# A minibinder for an Fe-S metabolism associated domain

The site on this Fe-S metabolism associated domain-containing protein poses a problem of mixed chemistry. Its helices expose phenylalanine and methionine side chains among arginines and acidic residues, so a binder has to cover nonpolar surface while accommodating charges of both signs.

Target sequence: MISEALQDIIQELAEIEDRMERFEFIFDLADDVPELPLEAWSDDNRVKGCQSQAHLEVSLENNRVLLRGGADARLVQGLMGLLALGMHDQPLAVARAMTVDHIKEAGVLNSLTPSRSNGVRTMFDMITQRLEAMSDGE

Starting design, a 64-residue minibinder: MSEAVRRFRRRLRRPIIQEQFRRHPPEMIEDFTGFIDDFPDPEDRREAFEALVAMLRAIGVPVQ

The two are predicted to dock like this:
């Protein structure tokens, strides 16, 4: 089962009919991911395959997923915030319950250009890959 | 001016939106022209586009 925070946000976004209003809602989620400060940006934490400059740190502490995110565009930071609602400070099992279909269900992909939609998919894939490597007994 | 255009103009006034247009003009312009294209009334689309261009000029973003 996904986090309650993500469930609530998916429901709120699904009730917004106006694409620009959904965009703005996502834009305002930027504060829901802990900031990865600029001095911590590195090639290792850069989201590969994303046109925007985006950086993500993923760690696992006491079976809870921790995220920090930094991006040069506020919309991208907002998309990191959406992912953080499902994964940050959540038990690993809860974080791994999130799928791309939850993002589609919220109407997020329909509100974005193809380039921005690709960016959220690459961020999600990076987090998922990092969590799988950690859970395999790293 | 329709309520849809009035809401669109209000959003263009937000400082955080304007700053993102300054920092990422092509991407933000693409996003917002997509929103303009969603207006069903052609007059609303024209008014919204004129508002976008006026705002871009006012904040110093080249319009070409």
């Amino acid at each position: 089962m996904i986090s309650e925070a993500l469930q609530d946000i998916i429901q709120e976004l699904a009730e917004i009919e106006d694409r620009m209003e959904r965009f703005e809602f996502i834009f305002d989620l930027a504060d829901d991911v802990p900031e990865l400060p600029l001095e911590a940006w590195s090639d290792d934490n850069r989201v590969k395959g994303c046109q925007s400059q985006a950086h993500l740190e993923v760690s696992l502490e006491n079976n809870r997923v921790l995220l920090r995110g930094g991006a040069d565009a506020r919309l991208v930071q907002g998309l990191m915030g959406l992912l953080a609602l499902g994964m940050h400070d959540q038990p690993l099992a809860v974080a791994r319950a999130m799928t791309v279909d939850h993002i589609k269900e919220a109407g997020v992909l329909n509100s974005l250009t193809p380039s921005r939609s690709n960016g959220v998919r690459t961020m999600f894939d990076m987090i998922t890959q990092r969590l799988e490597a950690m859970s395999d007994g790293e | 001016m329709s309520e849809a255009v009035r809401r669109f103009r209000r959003r263009l006034r937000r400082p955080i939106i304007q700053e993102q247009f300054r920092r990422h003009p092509p991407e933000m312009i693409e996003d917002f022209t997509g929103f303009i294209d969603d207006f069903p009334d052609p007059e609303d689309r024209r008014e919204a586009f004129e508002a976008l261009v006026a705002m871009l000029r006012a904040i110093g973003v080249p319009v070409q």

The structures and binding effects described here all come from model predictions, and experiments might show something different.

At the start, helix 1 of the binder lies against the target's Met20 and Glu24, and helix 2 against its Phe27 and Arg74. Helix 3 covers the target's Met20 and Phe23 and forms salt bridges with its Arg19 and Arg116. Each variant makes one substitution in the running best, initially the starting design, and is compared with it.

## Helices 2 and 3 beside the target's arginines

If G34R is made, binding to the target is likely to be comparable. The binder's Gly34, in helix 3, hydrogen bonds through its backbone to the target's Arg19. Arginine instead bonds to the backbone of the target's Leu112 and rests against Thr113, but it brings positive charge close to Arg19, and the binder's Asp38 no longer lies snugly against that residue. The gains and costs may cancel, and the running best stays as it is.

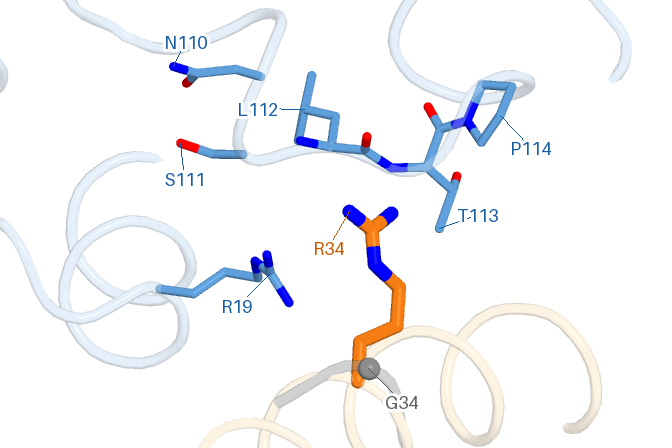
G34R near the target's Arg19, Leu112 and Thr113, with the old side chain in gray, the new one in orange and target residues in blue. Throughout, dashed lines are the polar contacts of just the one model drawn; the text goes by what most predictions agree on, which may be fewer bonds.

My read on E27P is a probable large loss in affinity. The binder's Glu27, early in helix 3, only grazes the target's Arg116, and the proline variant cannot be placed reliably on the target. So light a contact hardly explains the size of the loss. Proline removes a negative charge and restricts the backbone, and either could contribute.

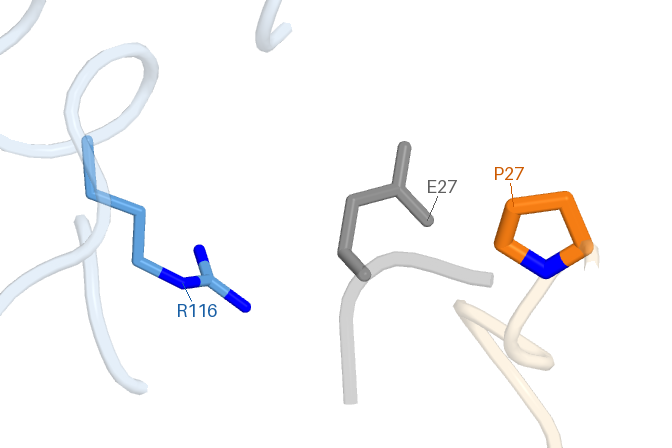
E27P laid onto the earlier design's pose, beside the target's Arg116.

The interaction between the target and the Q20R variant is predicted to suffer badly. The binder's Gln20, in helix 2, lies against the target's Phe27 and Arg74 and hydrogen bonds to the Arg74 backbone. With arginine, no dependable binding arrangement emerges. A longer, positively charged side chain may both miss that bond and repel Arg74.

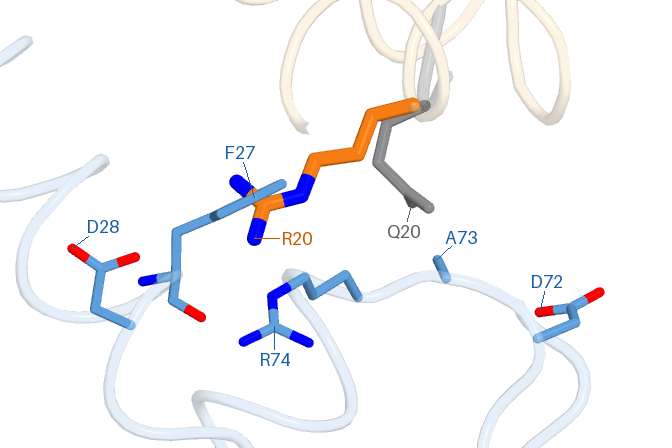
Q20R laid onto the earlier design's pose, with the target's Phe27, Asp72 and Arg74.

With F35R, binding is likely to be much poorer. The binder's Phe35, in helix 3, nestles among the target's Arg19, Met20 and Phe23, whereas the variant's position on the target is uncertain. The substitution presumably gives up aromatic packing and forces a charge into a largely nonpolar spot that already has an arginine at its edge.

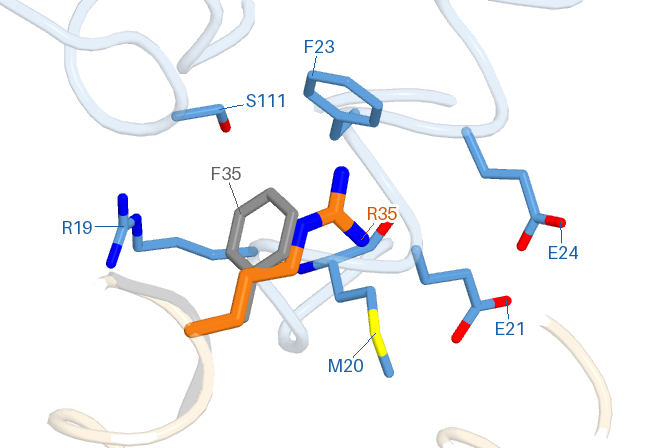
F35R laid onto the earlier design's pose, among the target's Arg19, Met20 and Phe23.

## The surfaces around the target's Phe27 and Phe23

For I16Y, the likely result is a loss in affinity. The binder's Ile16, in helix 2, sets a compact, branched hydrocarbon against the target's Phe27 and Arg74. The tyrosine variant has no well-defined placement. An aromatic ring can pair well with either of those residues in principle, but here it may be too long or the wrong shape.

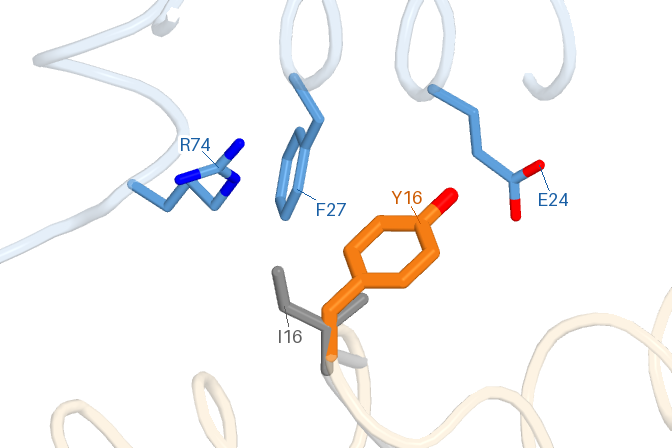
I16Y beside the target's Glu24, Phe27 and Arg74.

In the Q20F variant, the modelled interaction suffers, and the way the binder sits becomes unclear. Phenylalanine could offer the target's Phe27 more nonpolar surface than the binder's Gln20 does, but its side chain cannot hydrogen bond to the backbone of the target's Arg74. That polar link may matter more than extra hydrophobic bulk.

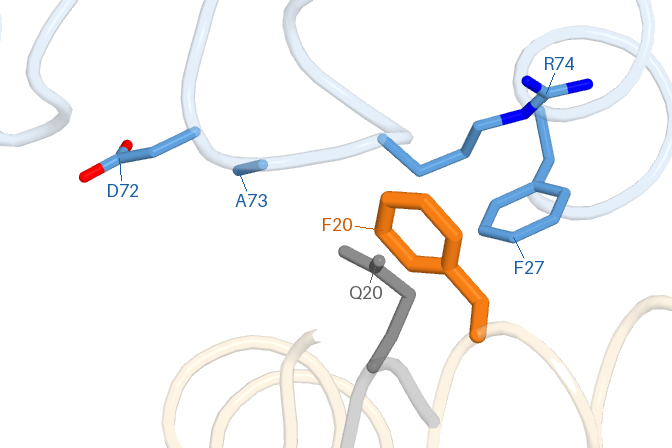
Q20F near the target's Phe27, Ala73 and Arg74.

If F35L is made, binding is expected to be poorer. Leucine keeps this binder position nonpolar, yet the variant yields no trustworthy model of the complex. Hydrophobic character alone seems insufficient. The broad, flat ring of phenylalanine probably spans the target's Arg19, Met20 and Phe23 in a way that a smaller, branched side chain cannot.

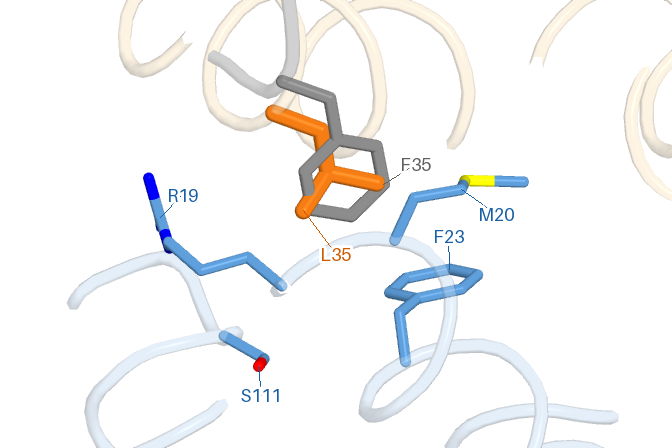
F35L facing the target's Arg19, Met20 and Phe23.

D31R probably brings a large loss in affinity. The binder's Asp31, in helix 3, touches the target's Phe23 and Arg116 and forms a salt bridge with the latter. After the charge reversal, the binder's placement is unresolved. The simplest inference is that an attraction to Arg116 has become a repulsion.

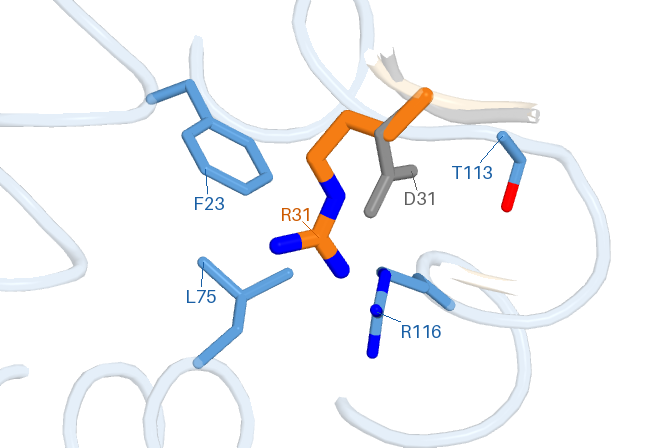
D31R laid onto the earlier design's pose, with the target's Phe23, Thr113 and Arg116.

The predicted interaction suffers heavily in the F32Q variant. The binder's Phe32, also in helix 3, covers the target's Met20 and Phe23, and with glutamine no convincing complex forms in the model. Methionine and phenylalanine are good partners for an aromatic ring, but they offer an amide little to replace its hydrogen bonds with water.

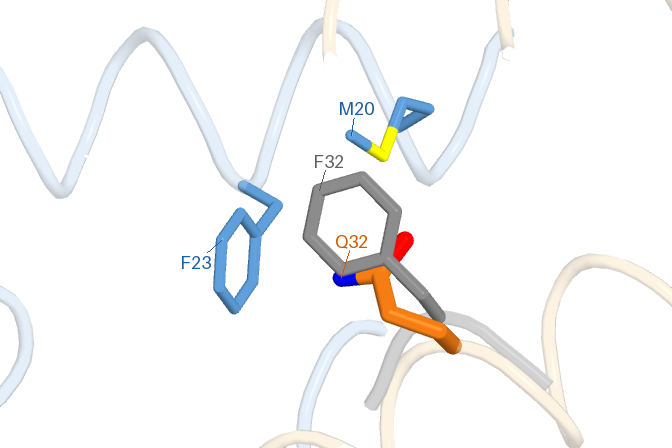
F32Q opposite the target's Met20 and Phe23.

With Q20V, binding is likely to be poorer, and the variant's orientation is in doubt. Valine is short and has no polar group to offer the backbone of the target's Arg74. A charged, an aromatic and a small aliphatic replacement all fall short at this binder position, which suggests that glutamine's combination of reach and neutral hydrogen bonding suits it.

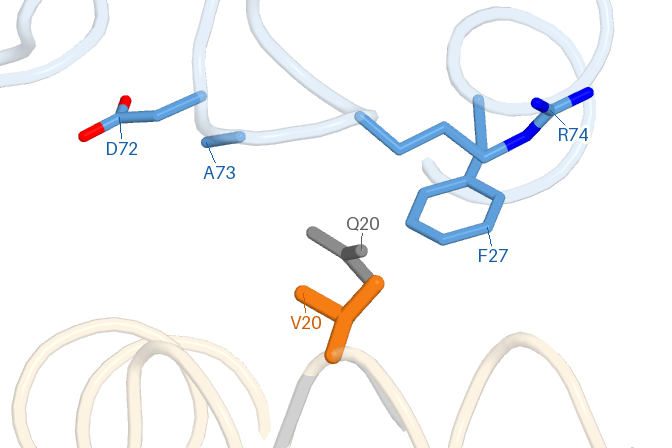
Q20V laid onto the earlier design's pose, near the target's Phe27 and Arg74.

## The polar rim at the target's Arg116 and Asp72

My read on D31V is that affinity probably falls. Valine keeps the contact that the binder's Asp31 makes with the target's Phe23, but loses the salt bridge to Arg116. The binder's Glu27 now pairs with Arg116, evidently without making up the difference. Removing the charge at position 31 costs less than reversing it, consistent with a preference for an acid there.

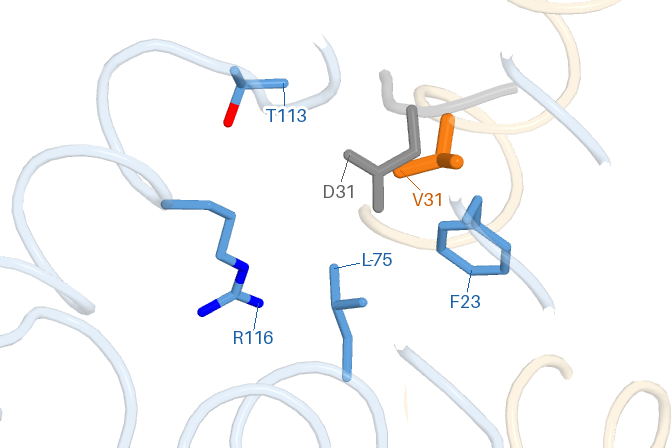
D31V between the target's Phe23 and Arg116.

The E27S variant's interaction with the target is expected to suffer. The binder's Glu27 only brushes the target's Arg116, yet serine leaves the binding geometry unsettled. The contacts give no clear explanation. Serine and proline both remove a negative charge, so glutamate may help through longer-range attraction to Arg116 or by stabilizing the start of its helix.

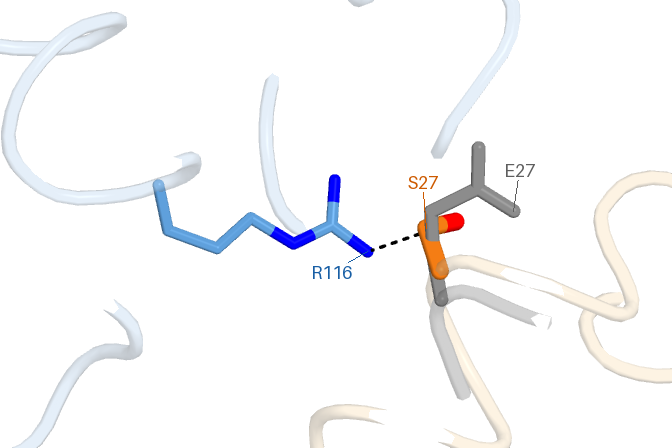
E27S near the target's Arg116.

If R23Q is made, binding is likely to be about the same. The binder's Arg23, in helix 2, hydrogen bonds to the backbone of the target's Asp72, which glutamine only just reaches. That bond appears to contribute little, perhaps because water competes for it at the edge of the interface. The starting design remains the running best.

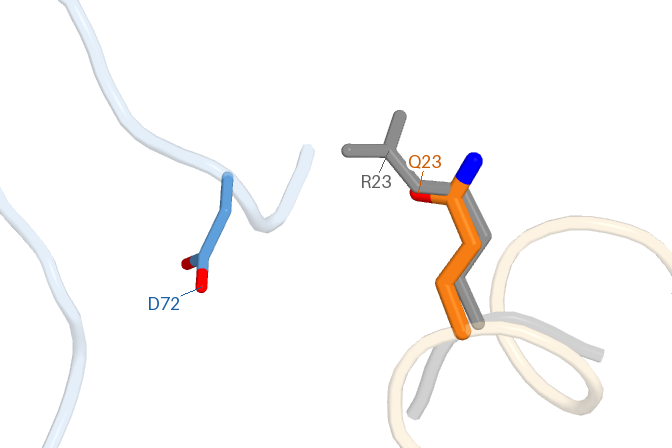
R23Q beside the target's Asp72.

## Across the target's Met20 to Phe27 helix and out to Asp72

For R11S, the prediction is a large gain in affinity. The binder's Arg11, in helix 1, leans on the target's Met20 and Glu24 and forms a salt bridge with Glu24. Serine keeps the Met20 contact and hydrogen bonds to Glu24, while the binder's Arg7 gains a contact with the target's Glu21. The small side chain may let helix 1 settle more comfortably. The salt bridge may also be dispensable because the binder's Arg14 already pairs with Glu24. This variant becomes the running best, and Ser11 is carried forward.

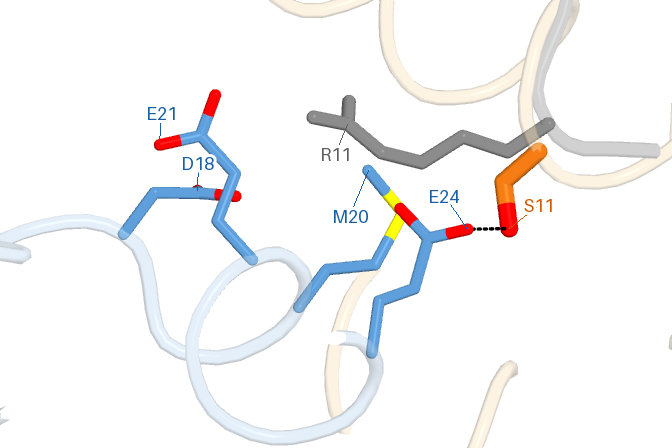
R11S with the target's Met20, Glu21 and Glu24.

The interaction between the target and the F35D variant is predicted to suffer severely, and no stable placement is found. The target's Arg19 might seem a good partner for aspartate, but the binder's Phe35 also covers the target's Met20 and Phe23. A short, charged side chain probably leaves that nonpolar surface unfilled. Neither sign of charge replaces the ring successfully.

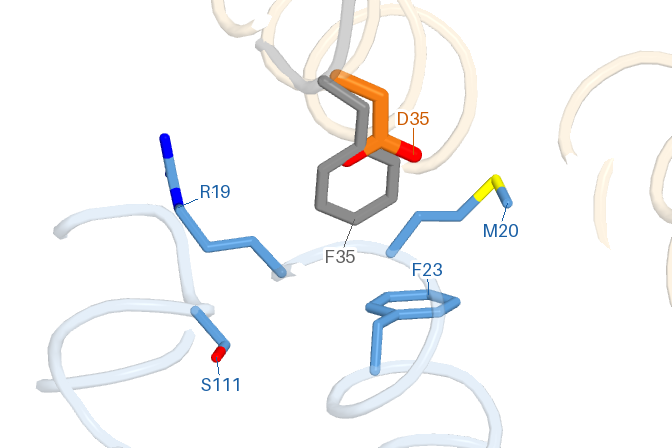
F35D laid onto the earlier design's pose, among the target's Arg19, Met20 and Phe23.

With M28L, binding is likely to be poorer. Both methionine and leucine at this helix 3 position touch the target's Phe23, and the differences appear elsewhere. The binder's Ser11 loses contact with the target's Met20, the binder's Arg7 picks it up, and the binder's Gln20 reaches the target's Ala73. Branched leucine may shift the binder slightly where flexible methionine adapts, though these contacts do not establish the cause.

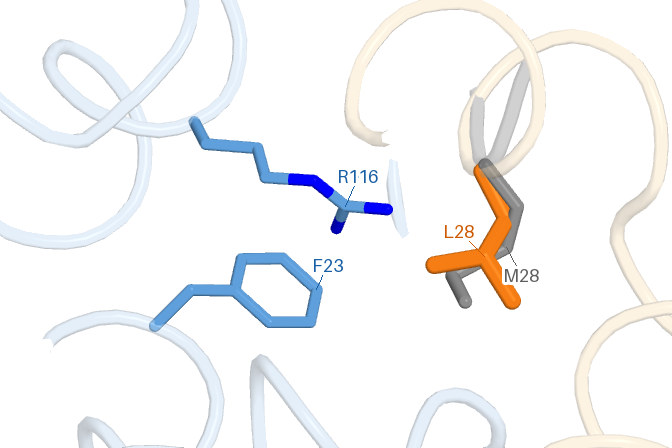
M28L with the target's Phe23 and Arg116.

F35T probably means a large loss in affinity. Threonine still touches the target's Arg19 and Met20, but it loses the contact that the binder's Phe35 makes with the target's Phe23. This supports the inference from the other substitutions here: the position seems to need a large, flat, nonpolar side chain that covers Phe23 as well.

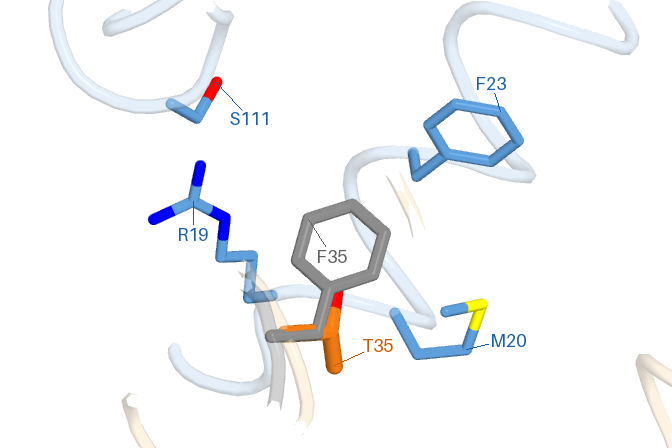
F35T facing the target's Arg19, Met20 and Phe23.

In the R23H variant, the computed interaction suffers. In the running best, the binder's Arg23 only skims the target's Asp72, and histidine makes no persistent contact with the target. Because glutamine is tolerated here with hardly any contact, the lost touch is a weak explanation. Histidine's lower tendency to form helices is one possible cause.

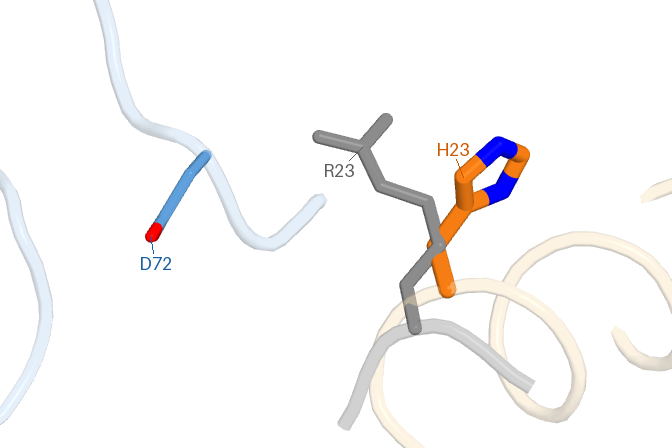
R23H near the target's Asp72.

If I17M is made, binding to the target is likely to be better. The binder's Ile17, in helix 2, contacts the target's Phe27. Methionine keeps that contact and also lies against the target's Glu24. Its longer, unbranched chain plausibly covers more of the target helix without adding a charge. This variant becomes the running best.

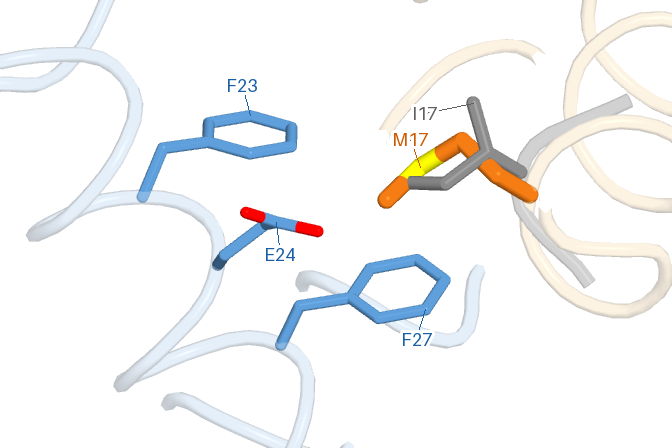
I17M with the target's Phe23, Glu24 and Phe27.

## The complete interface

The best design overall is R11S+I17M. It is predicted to bind much better than the starting design, and its interface is modelled with confidence. In this complex, the binder's Arg7 also forms a salt bridge with the target's Glu21.

Final sequence: MSEAVRRFRRSLRRPIMQEQFRRHPPEMIEDFTGFIDDFPDPEDRREAFEALVAMLRAIGVPVQ

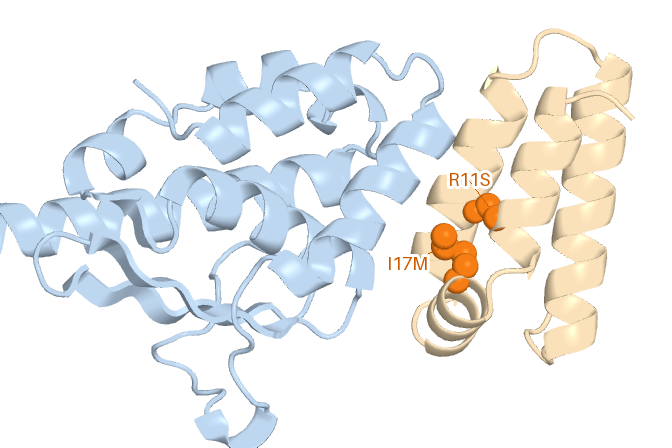
The whole final complex, with the target in pale blue, the binder in pale orange and the side chains that differ from the start as orange spheres.

The predictions favor close nonpolar coverage of the target's Met20, Phe23 and Phe27. On the binder, that means phenylalanine at positions 32 and 35, flexible methionine at 17 and 28, and compact isoleucine at 16. The binder's Phe8 also touches the target's Met20, though it is untested.

Around that core, they favor the binder's Gln20 for its hydrogen bond to the backbone of the target's Arg74, and its Asp31 and Glu27 near the target's Arg116. Opposite the target's Glu24, a small serine at binder position 11 is preferred to arginine. The salt bridges from the binder's Arg7, Arg14 and Asp38 are present in the model but not tested directly. Binder position 34 accepts glycine or arginine, and position 23 accepts arginine or glutamine but does less well with histidine.

The predictions argue against arginine at binder positions 20, 31 and 35, each beside a target arginine, and against polar replacements for the rings at 32 and 35. They also disfavor treating hydrophobic residues as interchangeable, since leucine at 28 or 35 and tyrosine at 16 all lower the expected affinity.